# Designing a minibinder against a WbqC-like protein

An exposed strand edge posed a double chemical problem: its backbone offered hydrogen bonds that required a well-aligned partner, while the nonpolar side chains around it had to be covered without stranding nearby charges. The site belonged to a WbqC-like family protein from Pseudomonadota, and the binder was a 65-residue miniprotein. All structures and binding outcomes here were predicted by computer, not measured.

Target sequence: MHTSCKKVAILQSNYIPWKGYFDLIHDVDLFIFYDDVQYTHSDWRHRNKLMTRGGPRWLTIPAGHDLKRLICEVEIPDQSWKQQHRSIIEQNYRHAPFIKESQSLLDFLYVNSITNLSDYNQSAIKHLSNILGIHTQFTDSRLLANCAELNVTERYSEK

Starting binder: DEYLIAIILIYIFMKKNNLTLEEFKADGSYDGEFFVNIDDDDYKRFRVYFEKLGDDEFAIVIEEE

Here is the predicted structure of the unmutated complex.
Amino acid sequence: MHTSCKKVAILQSNYIPWKGYFDLIHDVDLFIFYDDVQYTHSDWRHRNKLMTRGGPRWLTIPAGHDLKRLICEVEIPDQSWKQQHRSIIEQNYRHAPFIKESQSLLDFLYVNSITNLSDYNQSAIKHLSNILGIHTQFTDSRLLANCAELNVTERYSEK
Amino acid sequence: DEYLIAIILIYIFMKKNNLTLEEFKADGSYDGEFFVNIDDDDYKRFRVYFEKLGDDEFAIVIEEE
């Protein structure tokens, strides 16, 4: 059965976002990453909190402080943060029964060669969504710019 | 596809005005319902709203009526 797209969400990508992010993904037919917008250093784009016995701890991707970049323009050539984050997670949950079953997920998240922040976040979100049984379609706002060029007549129409 | 047109119009408005999602919400140009014409007597109705996800973060949601 062919189903038309009925509900769409537009949101920036985040580093391993909260459950609510995935609830939104699940609730829509199409989820559009809006990563051609300004990168901000204090946002969820490059960091998230891990709850530890000593309280919350930030896992921060070393994306730097240049605010003139778009999210899709942020490159992180030094990959050492991946093993650092993995080690912190494994140590924090070393006694949890799920940690052994989580190794393939940790491999996906932290054993790869992705250096672009946007590409990394989008890849991780898609993978986590799949593990959660969420089959929502994804696209990127930059692809919408290409579609806009192809629909010149509609671009000049009143709303 | 009129749904795709609605999405593209919102995206173009945001990019041309260099808007964050917060600034787009504040602008209000697409607040509520809007219509995309198919032809003289035929159109589709859309809603735009904002779903809050936590501290100062929200998504744009576009829904066909």
């Amino acid at each position: 059965m062919h189903t038309s797209c009925k509900k769409v969400a537009i949101l920036q990508s985040n580093y391993i976002p909260w459950k609510g992010y995935f609830d939104l993904i699940h609730d829509v037919d199409l989820f559009i990453f809006y990563d051609d917008v300004q990168y901000t250093h204090s946002d969820w784009r490059h960091r998230n909190k891990l709850m530890t016995r000593g309280g919350p701890r930030w896992l921060t991707i070393p994306a730097g402080h240049d605010l003139k970049r778009l999210i899709c323009e942020v490159e992180i050539p030094d990959q050492s943060w991946k093993q650092q984050h993995r080690s912190i997670i494994e140590q924090n949950y070393r006694h949890a029964p799920f940690i052994k079953e989580s190794q393939s997920l940790l491999d996906f998240l932290y054993v790869n060669s992705i250096t672009n922040l946007s590409d990394y976040n989008q890849s991780a979100i898609k993978h986590l969504s799949n593990i959660l049984g969420i089959h929502t379609q994804f696209t990127d706002s930059r692809l919408l710019a290409n579609c806009a060029e192809l629909n010149v007549t509609e671009r000049y129409s009143e709303k | 596809d009129e749904y795709l047109i609605a999405i593209i119009l919102i995206y173009i408005f945001m990019k041309k005005n260099n808007l964050t999602l917060e600034e787009f919400k504040a602008d209000g140009s697409y607040d509520g319902e809007f219509f995309v014409n198919i032809d003289d007597d035929d159109y589709k109705r859309f809603r735009v709203y904002f779903e809050k996800l936590g501290d100062d973060e929200f998504a744009i949601v576009i829904e066909e009526e």

In the starting model, the binder's third strand paired with the backbone of target K6, V8 and I10. Its first helix lay against target V8, I32, Y34 and L144, and its second strand reached target L24.

## Round 1: L9K

With L9K in the first helix, the modelled interface improved, and the variant became the working design. The leucine had only grazed target E154, and the lysine found no lasting partner. A charged side chain may have suited this exposed position, but the contacts did not explain the gain.

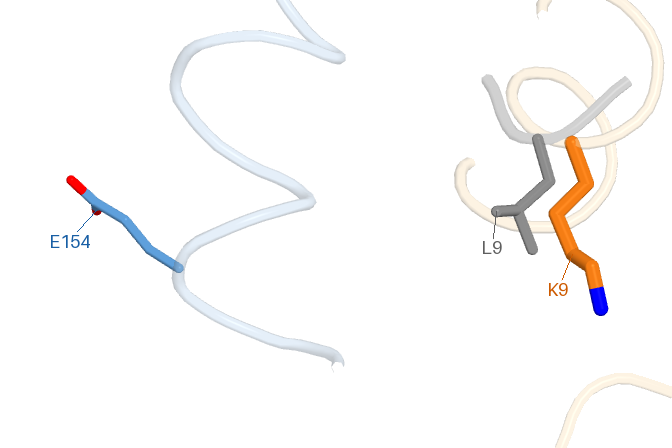
L9K near target E154, with the old side chain in gray, the new in orange and the target in blue. Here and below, any dashes link polar atoms that lie close in one sampled model; the discussion ignores those that don't recur across predictions.

## Round 2: E22Q

E22Q, in the second helix, left the prediction essentially unchanged and was not kept. Neither glutamate nor glutamine engaged the target consistently, so removing the charge apparently cost little.

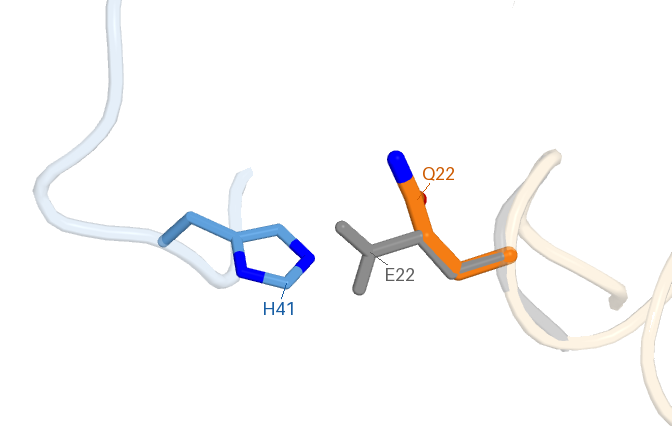
E22Q beside target H41.

## Round 3: L21K, E51Q and E57D

Together, L21K, E51Q and E57D came out behind in the prediction and were discarded. Binder L21 had rested against target L11, Q12 and Y34, and binder E51 against target L24. Binder E57 had formed a hydrogen bond to target N14 and a salt bridge to target R45. The variant could not be placed reliably. Burying a lysine or shortening the acid could each have hurt, but their effects were not separated.

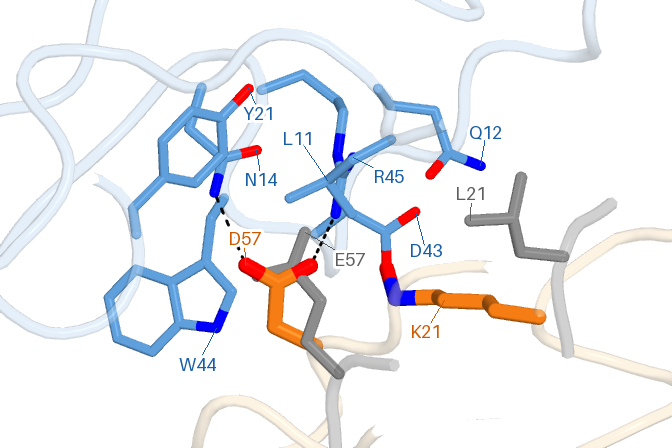
E57D and L21K among target residues including L11, Q12, N14 and R45.

## Round 4: E51R, L53V, G54M and I62V

The combination of E51R, L53V, G54M and I62V came out ahead in the prediction, and all four entered the working design. On the second strand, R51 kept the contact with target L24 and added a salt bridge to target D27, putting a positive charge where an acid had been. V53 still met target L11, Y21 and L24 and also touched G20. M54 laid a flexible, nonpolar side chain against target W18 and W44, where glycine had offered none.

On the third strand, V62 preserved the backbone pairing with target V8. Elsewhere, binder Y3 lost its hydrogen bonds to the target backbone. The new charge pair and tryptophan packing plausibly outweighed that loss, although no substitution was tested alone.

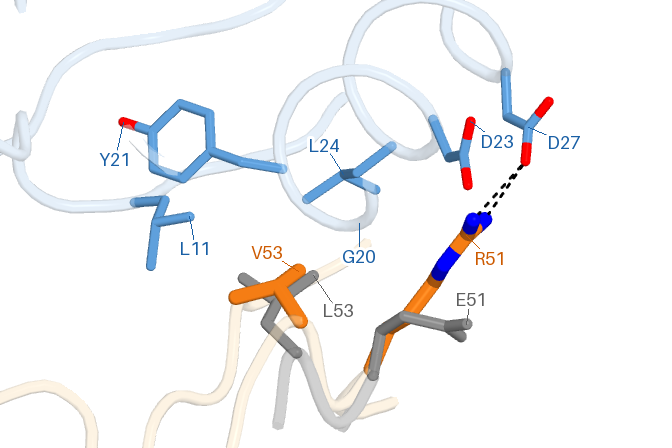
L53V and E51R with target L11, G20, Y21, D23, L24 and D27.

## Round 5: K15N, N37W and Y49G

The modelled interface deteriorated with K15N, N37W and Y49G, and none was retained. Binder K15 had leaned on target D36 and hydrogen-bonded to its backbone, whereas the shorter asparagine scarcely reached it. Loop position 37 made no stable contact in either form, and G49 gave up a faint one with target K7. Lost reach may have mattered, as may a flexible glycine within a strand.

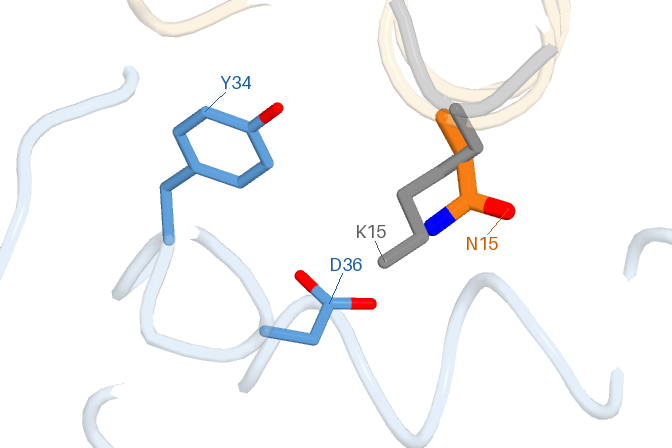
K15N next to target Y34 and D36.

## Round 6: K25L

K25L came out far behind in the prediction and was dropped. This second-helix lysine had no persistent target partner, yet the leucine variant had no dependable binding arrangement. The contacts offered no explanation.

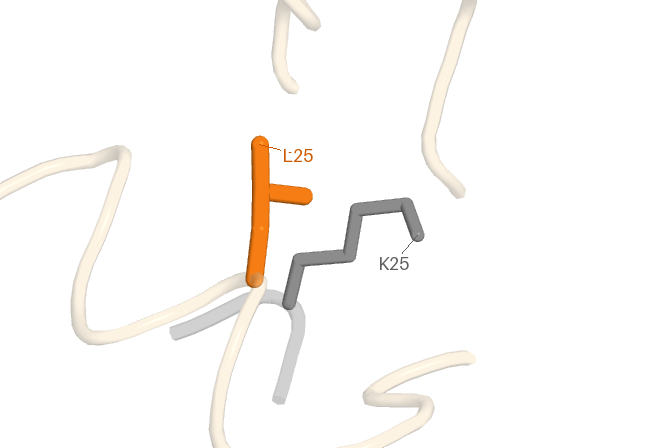
K25L, with no target residue near enough to draw.

## Round 7: L4W

After L4W in the first helix, the prediction stayed about level, so leucine remained. Tryptophan reached target L30 and L144, which leucine had not, while binder T20 lost contact with target V37. The added nonpolar contact brought no net benefit.

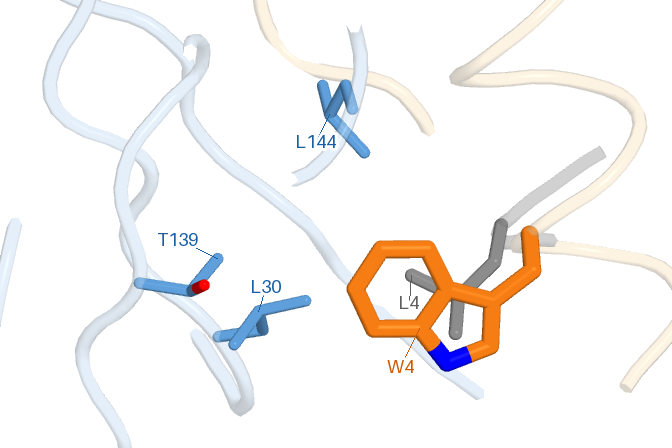
L4W with target L30, T139 and L144.

## Round 8: I7M

I7M made no appreciable difference to the modelled interface and was set aside. From the first helix, methionine covered target V8 and I10 as isoleucine had, and extended to A9. Binder K15 also gained a salt bridge to target D36. Either nonpolar side chain seemed adequate here.

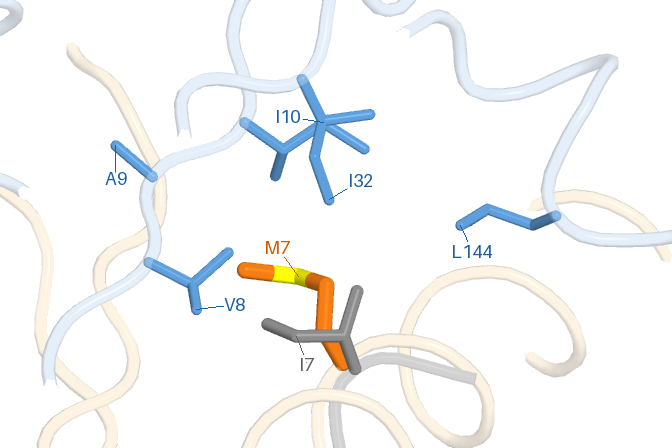
I7M among target V8, A9, I10, I32 and L144.

## Round 9: L21H

L21H fell behind in the prediction, and the working design kept its leucine. Histidine hydrogen-bonded to target Q12 but gave up the packing against target L11, Q12 and Y34. Binder I7 and V53 also lost nonpolar contacts. A polar bond was apparently poor compensation for leucine's fit at this second-helix position, a reading consistent with the variant carrying L21K.

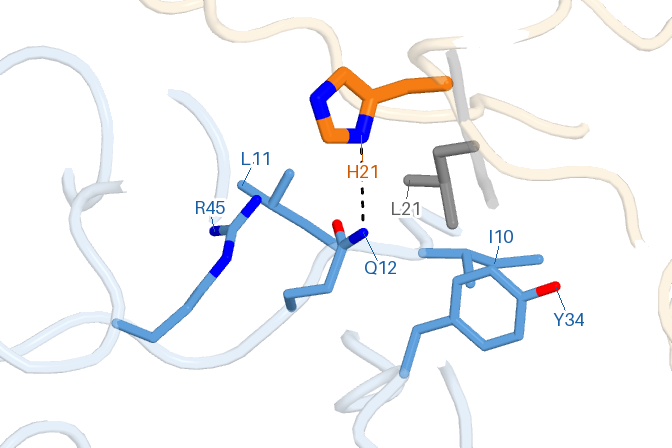
L21H with target I10, L11, Q12, Y34 and R45.

## Round 10: I12N

The modelled interface held roughly steady with I12N, which was not adopted. This first-helix position lost its contact with target A148, and binder E64 lost its backbone pairing with target K6. Meanwhile, binder I7 reached target I32, and binder E22 engaged target Q12 and R45. The gains and losses may have cancelled.

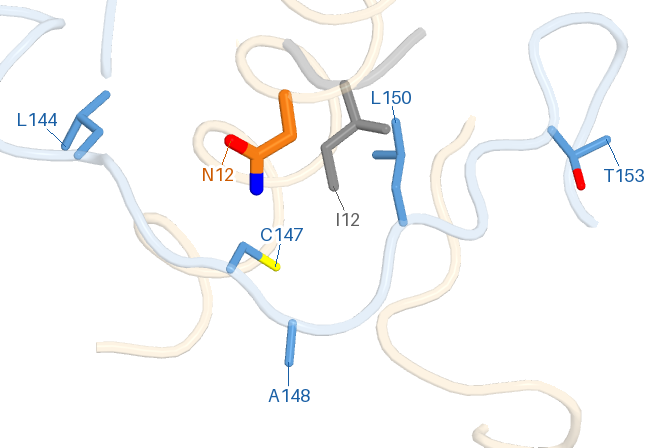
I12N near target L144, C147, A148, L150 and T153.

## Round 11: L4D, K9I and M14D

When L4D, K9I and M14D were combined in the first helix, the modelled interface deteriorated, and the set was rejected. Positions 4 and 9 had no regular partners before or after. Binder M14 had lain against target Y34, which aspartate hardly brushed. The whole binder shifted, moving its I7 from target V8 and I10 to C147. An acid probably suited the aromatic surface poorly, though the other substitutions, including removal of K9, could have contributed.

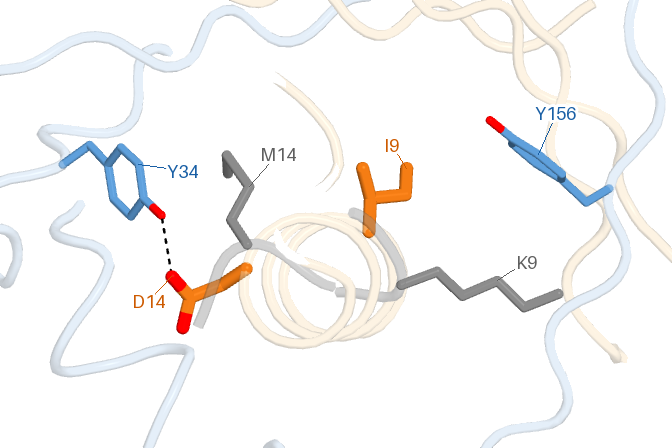
K9I and M14D with target Y34 and Y156.

## Round 12: I60A

I60A improved the modelled interface and was carried forward. Alanine kept the third strand's backbone hydrogen bond with target I10 but surrendered the side-chain contact, and binder M14 now settled against that same residue. Binder E64 lost its pairing with target K6. Trimming the strand's side chain may have made room for the helix to pack more comfortably.

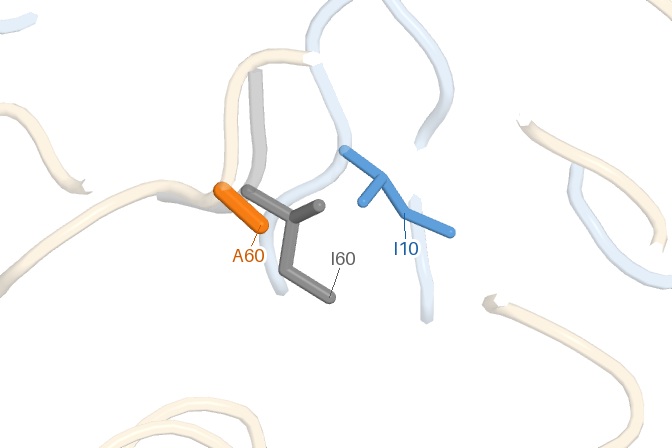
I60A beside target I10.

## Round 13: V53T, E57Y and E63D

Under V53T, E57Y and E63D, the modelled interface deteriorated sharply, leaving the working design as it was. No trustworthy placement emerged, so only the old contacts offered clues. Threonine brought a hydroxyl to the nonpolar patch around target L11, Y21 and L24. Tyrosine removed the charge that had paired with target R45, and aspartate shortened a side chain that had touched target K7. Both variants that replaced binder E57 fared badly, but neither isolated it.

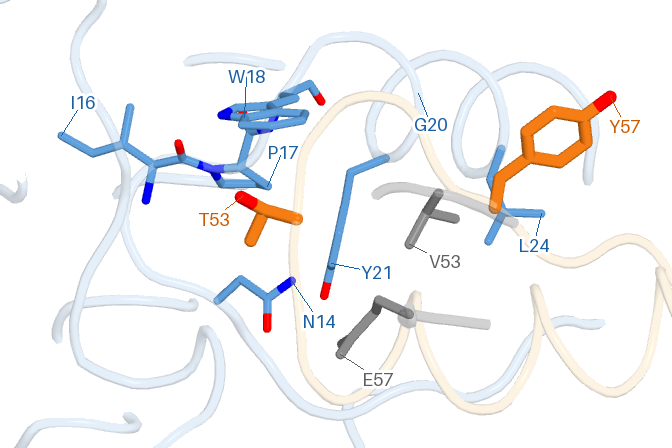
E57Y and V53T laid onto the earlier design's pose, near target residues including N14, W18, Y21 and L24.

## Round 14: Y3V, I7M and E22Q

Y3V, I7M and E22Q jointly came out ahead in the prediction and joined the working design. In the first helix, the compact V3 touched target C5 as well as K6 and V8, while M7 gained target A9 and lost I32. Binder Q22 remained unengaged. Elsewhere, binder Y11 reached target I10 and binder Y49 hydrogen-bonded to target K7, although binder L21 left target Q12.

I7M and E22Q had each been neutral in earlier designs. That suggested a role for Y3V or for the combination, without establishing either.

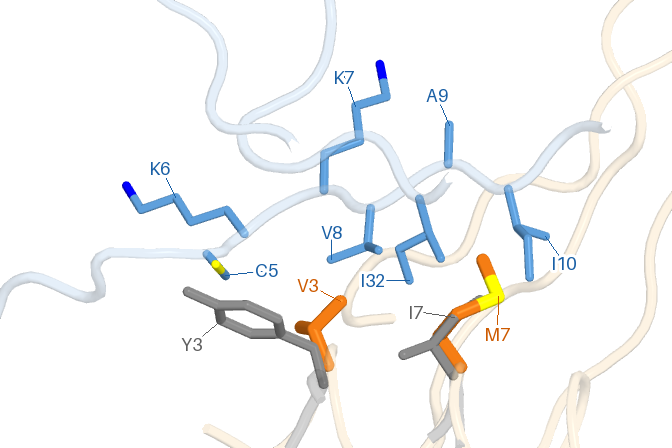
Y3V and I7M along target C5 through I10, with I32 also drawn.

## Round 15: Y11N

Y11N put the variant behind in the prediction, so tyrosine stayed. From the first helix, it had spanned target I10, Y34, D36, S141 and L144, hydrogen-bonding to D36 and the backbone of S141. Asparagine retained only the packing with target I10 and L144. Though polar, it was presumably too short to reproduce those bonds or fill the ring's space.

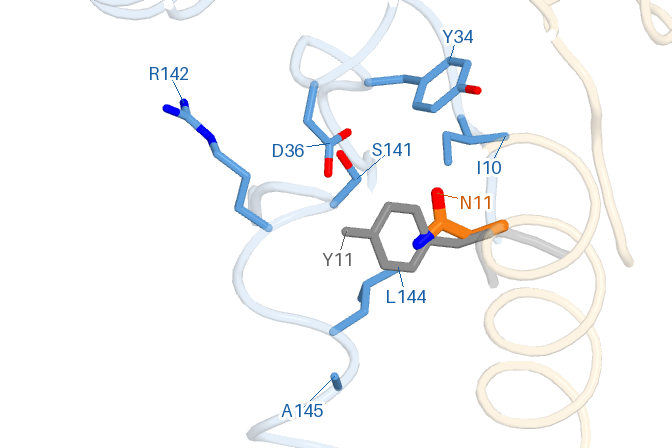
Y11N among target residues including I10, Y34, D36, S141 and L144.

## Round 16: D55E

With D55E, the design came out far behind in the prediction, and aspartate was retained. This loop residue had nestled against target W18 while its backbone hydrogen-bonded to target W44. The glutamate variant yielded no convincing complex. Because the charge was unchanged, the extra methylene may have disturbed the turn or its fit against the tryptophans.

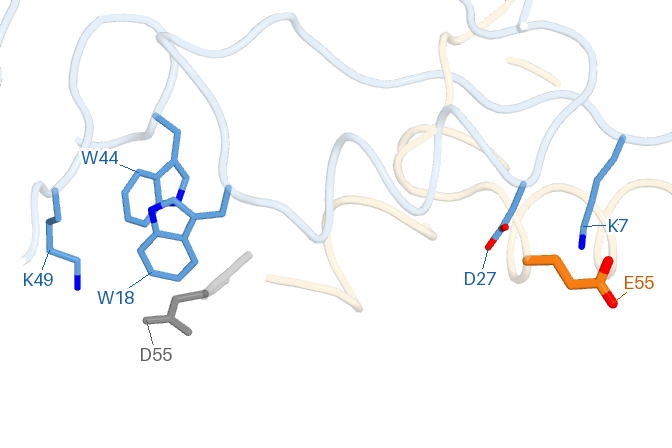
D55E laid onto the earlier design's pose, with target K7, W18, D27, W44 and K49.

## Round 17: Y11N, F46Y and F58Y

The modelled interface deteriorated with Y11N, F46Y and F58Y, and they were not taken up. Binder N11 touched only target I10. In the strands, position 46 stayed out of contact and position 58 still just skimmed target L11. New polar contacts from binder K15 to target D36 and S141 did not rescue the variant. Since Y11N alone had also fallen behind, it was the likeliest cause.

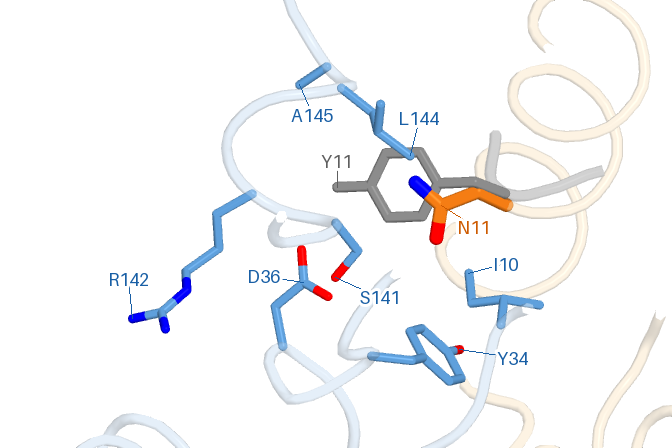
Y11N with target I10, Y34, D36, S141, R142, L144 and A145.

## The final design and the target's preferences

The best design came from round 14 and stood far ahead of the start in the prediction, with a confidently modelled interface. It carried Y3V, I7M, L9K, E22Q, E51R, L53V, G54M, I60A and I62V.

Final binder: DEVLIAMIKIYIFMKKNNLTLQEFKADGSYDGEFFVNIDDDDYKRFRVYFRKVMDDEFAAVVEEE

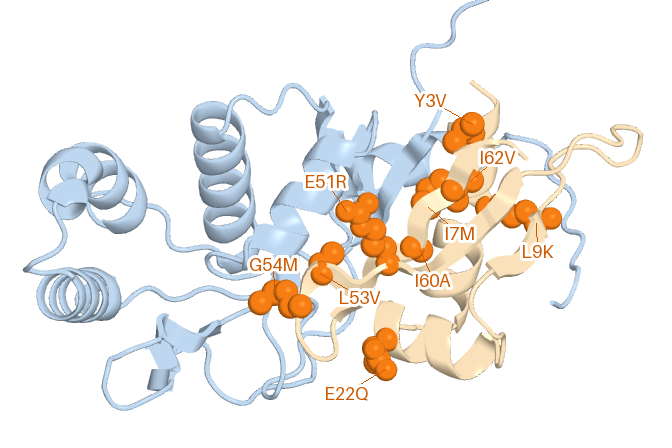
The final complex, with the target in pale blue, the binder in pale orange and side chains that differ from the start as orange spheres.

The predictions favored a binder strand paired with target V8 and I10 through positions 62 and 60, with a small side chain at 60. Around it, they favored nonpolar residues at binder positions 3, 7, 14 and 21, and a tyrosine at 11 that combined broad packing with hydrogen bonds to target D36 and S141. Binder V53 covered the patch around target L11 and L24, while binder M54 and the short D55 fitted against target W18 and W44.

At the margins, the preferred design matched binder R51 with target D27, binder E57 with target R45, and binder K15 with target D36, though these were only tested in combinations. Lysine was also favored over leucine at binder positions 9 and 25, for unclear reasons. The predictions disfavored shrinking binder Y11 to asparagine, lengthening binder D55, and variants that put polar side chains at the nonpolar positions 14, 21 or 53.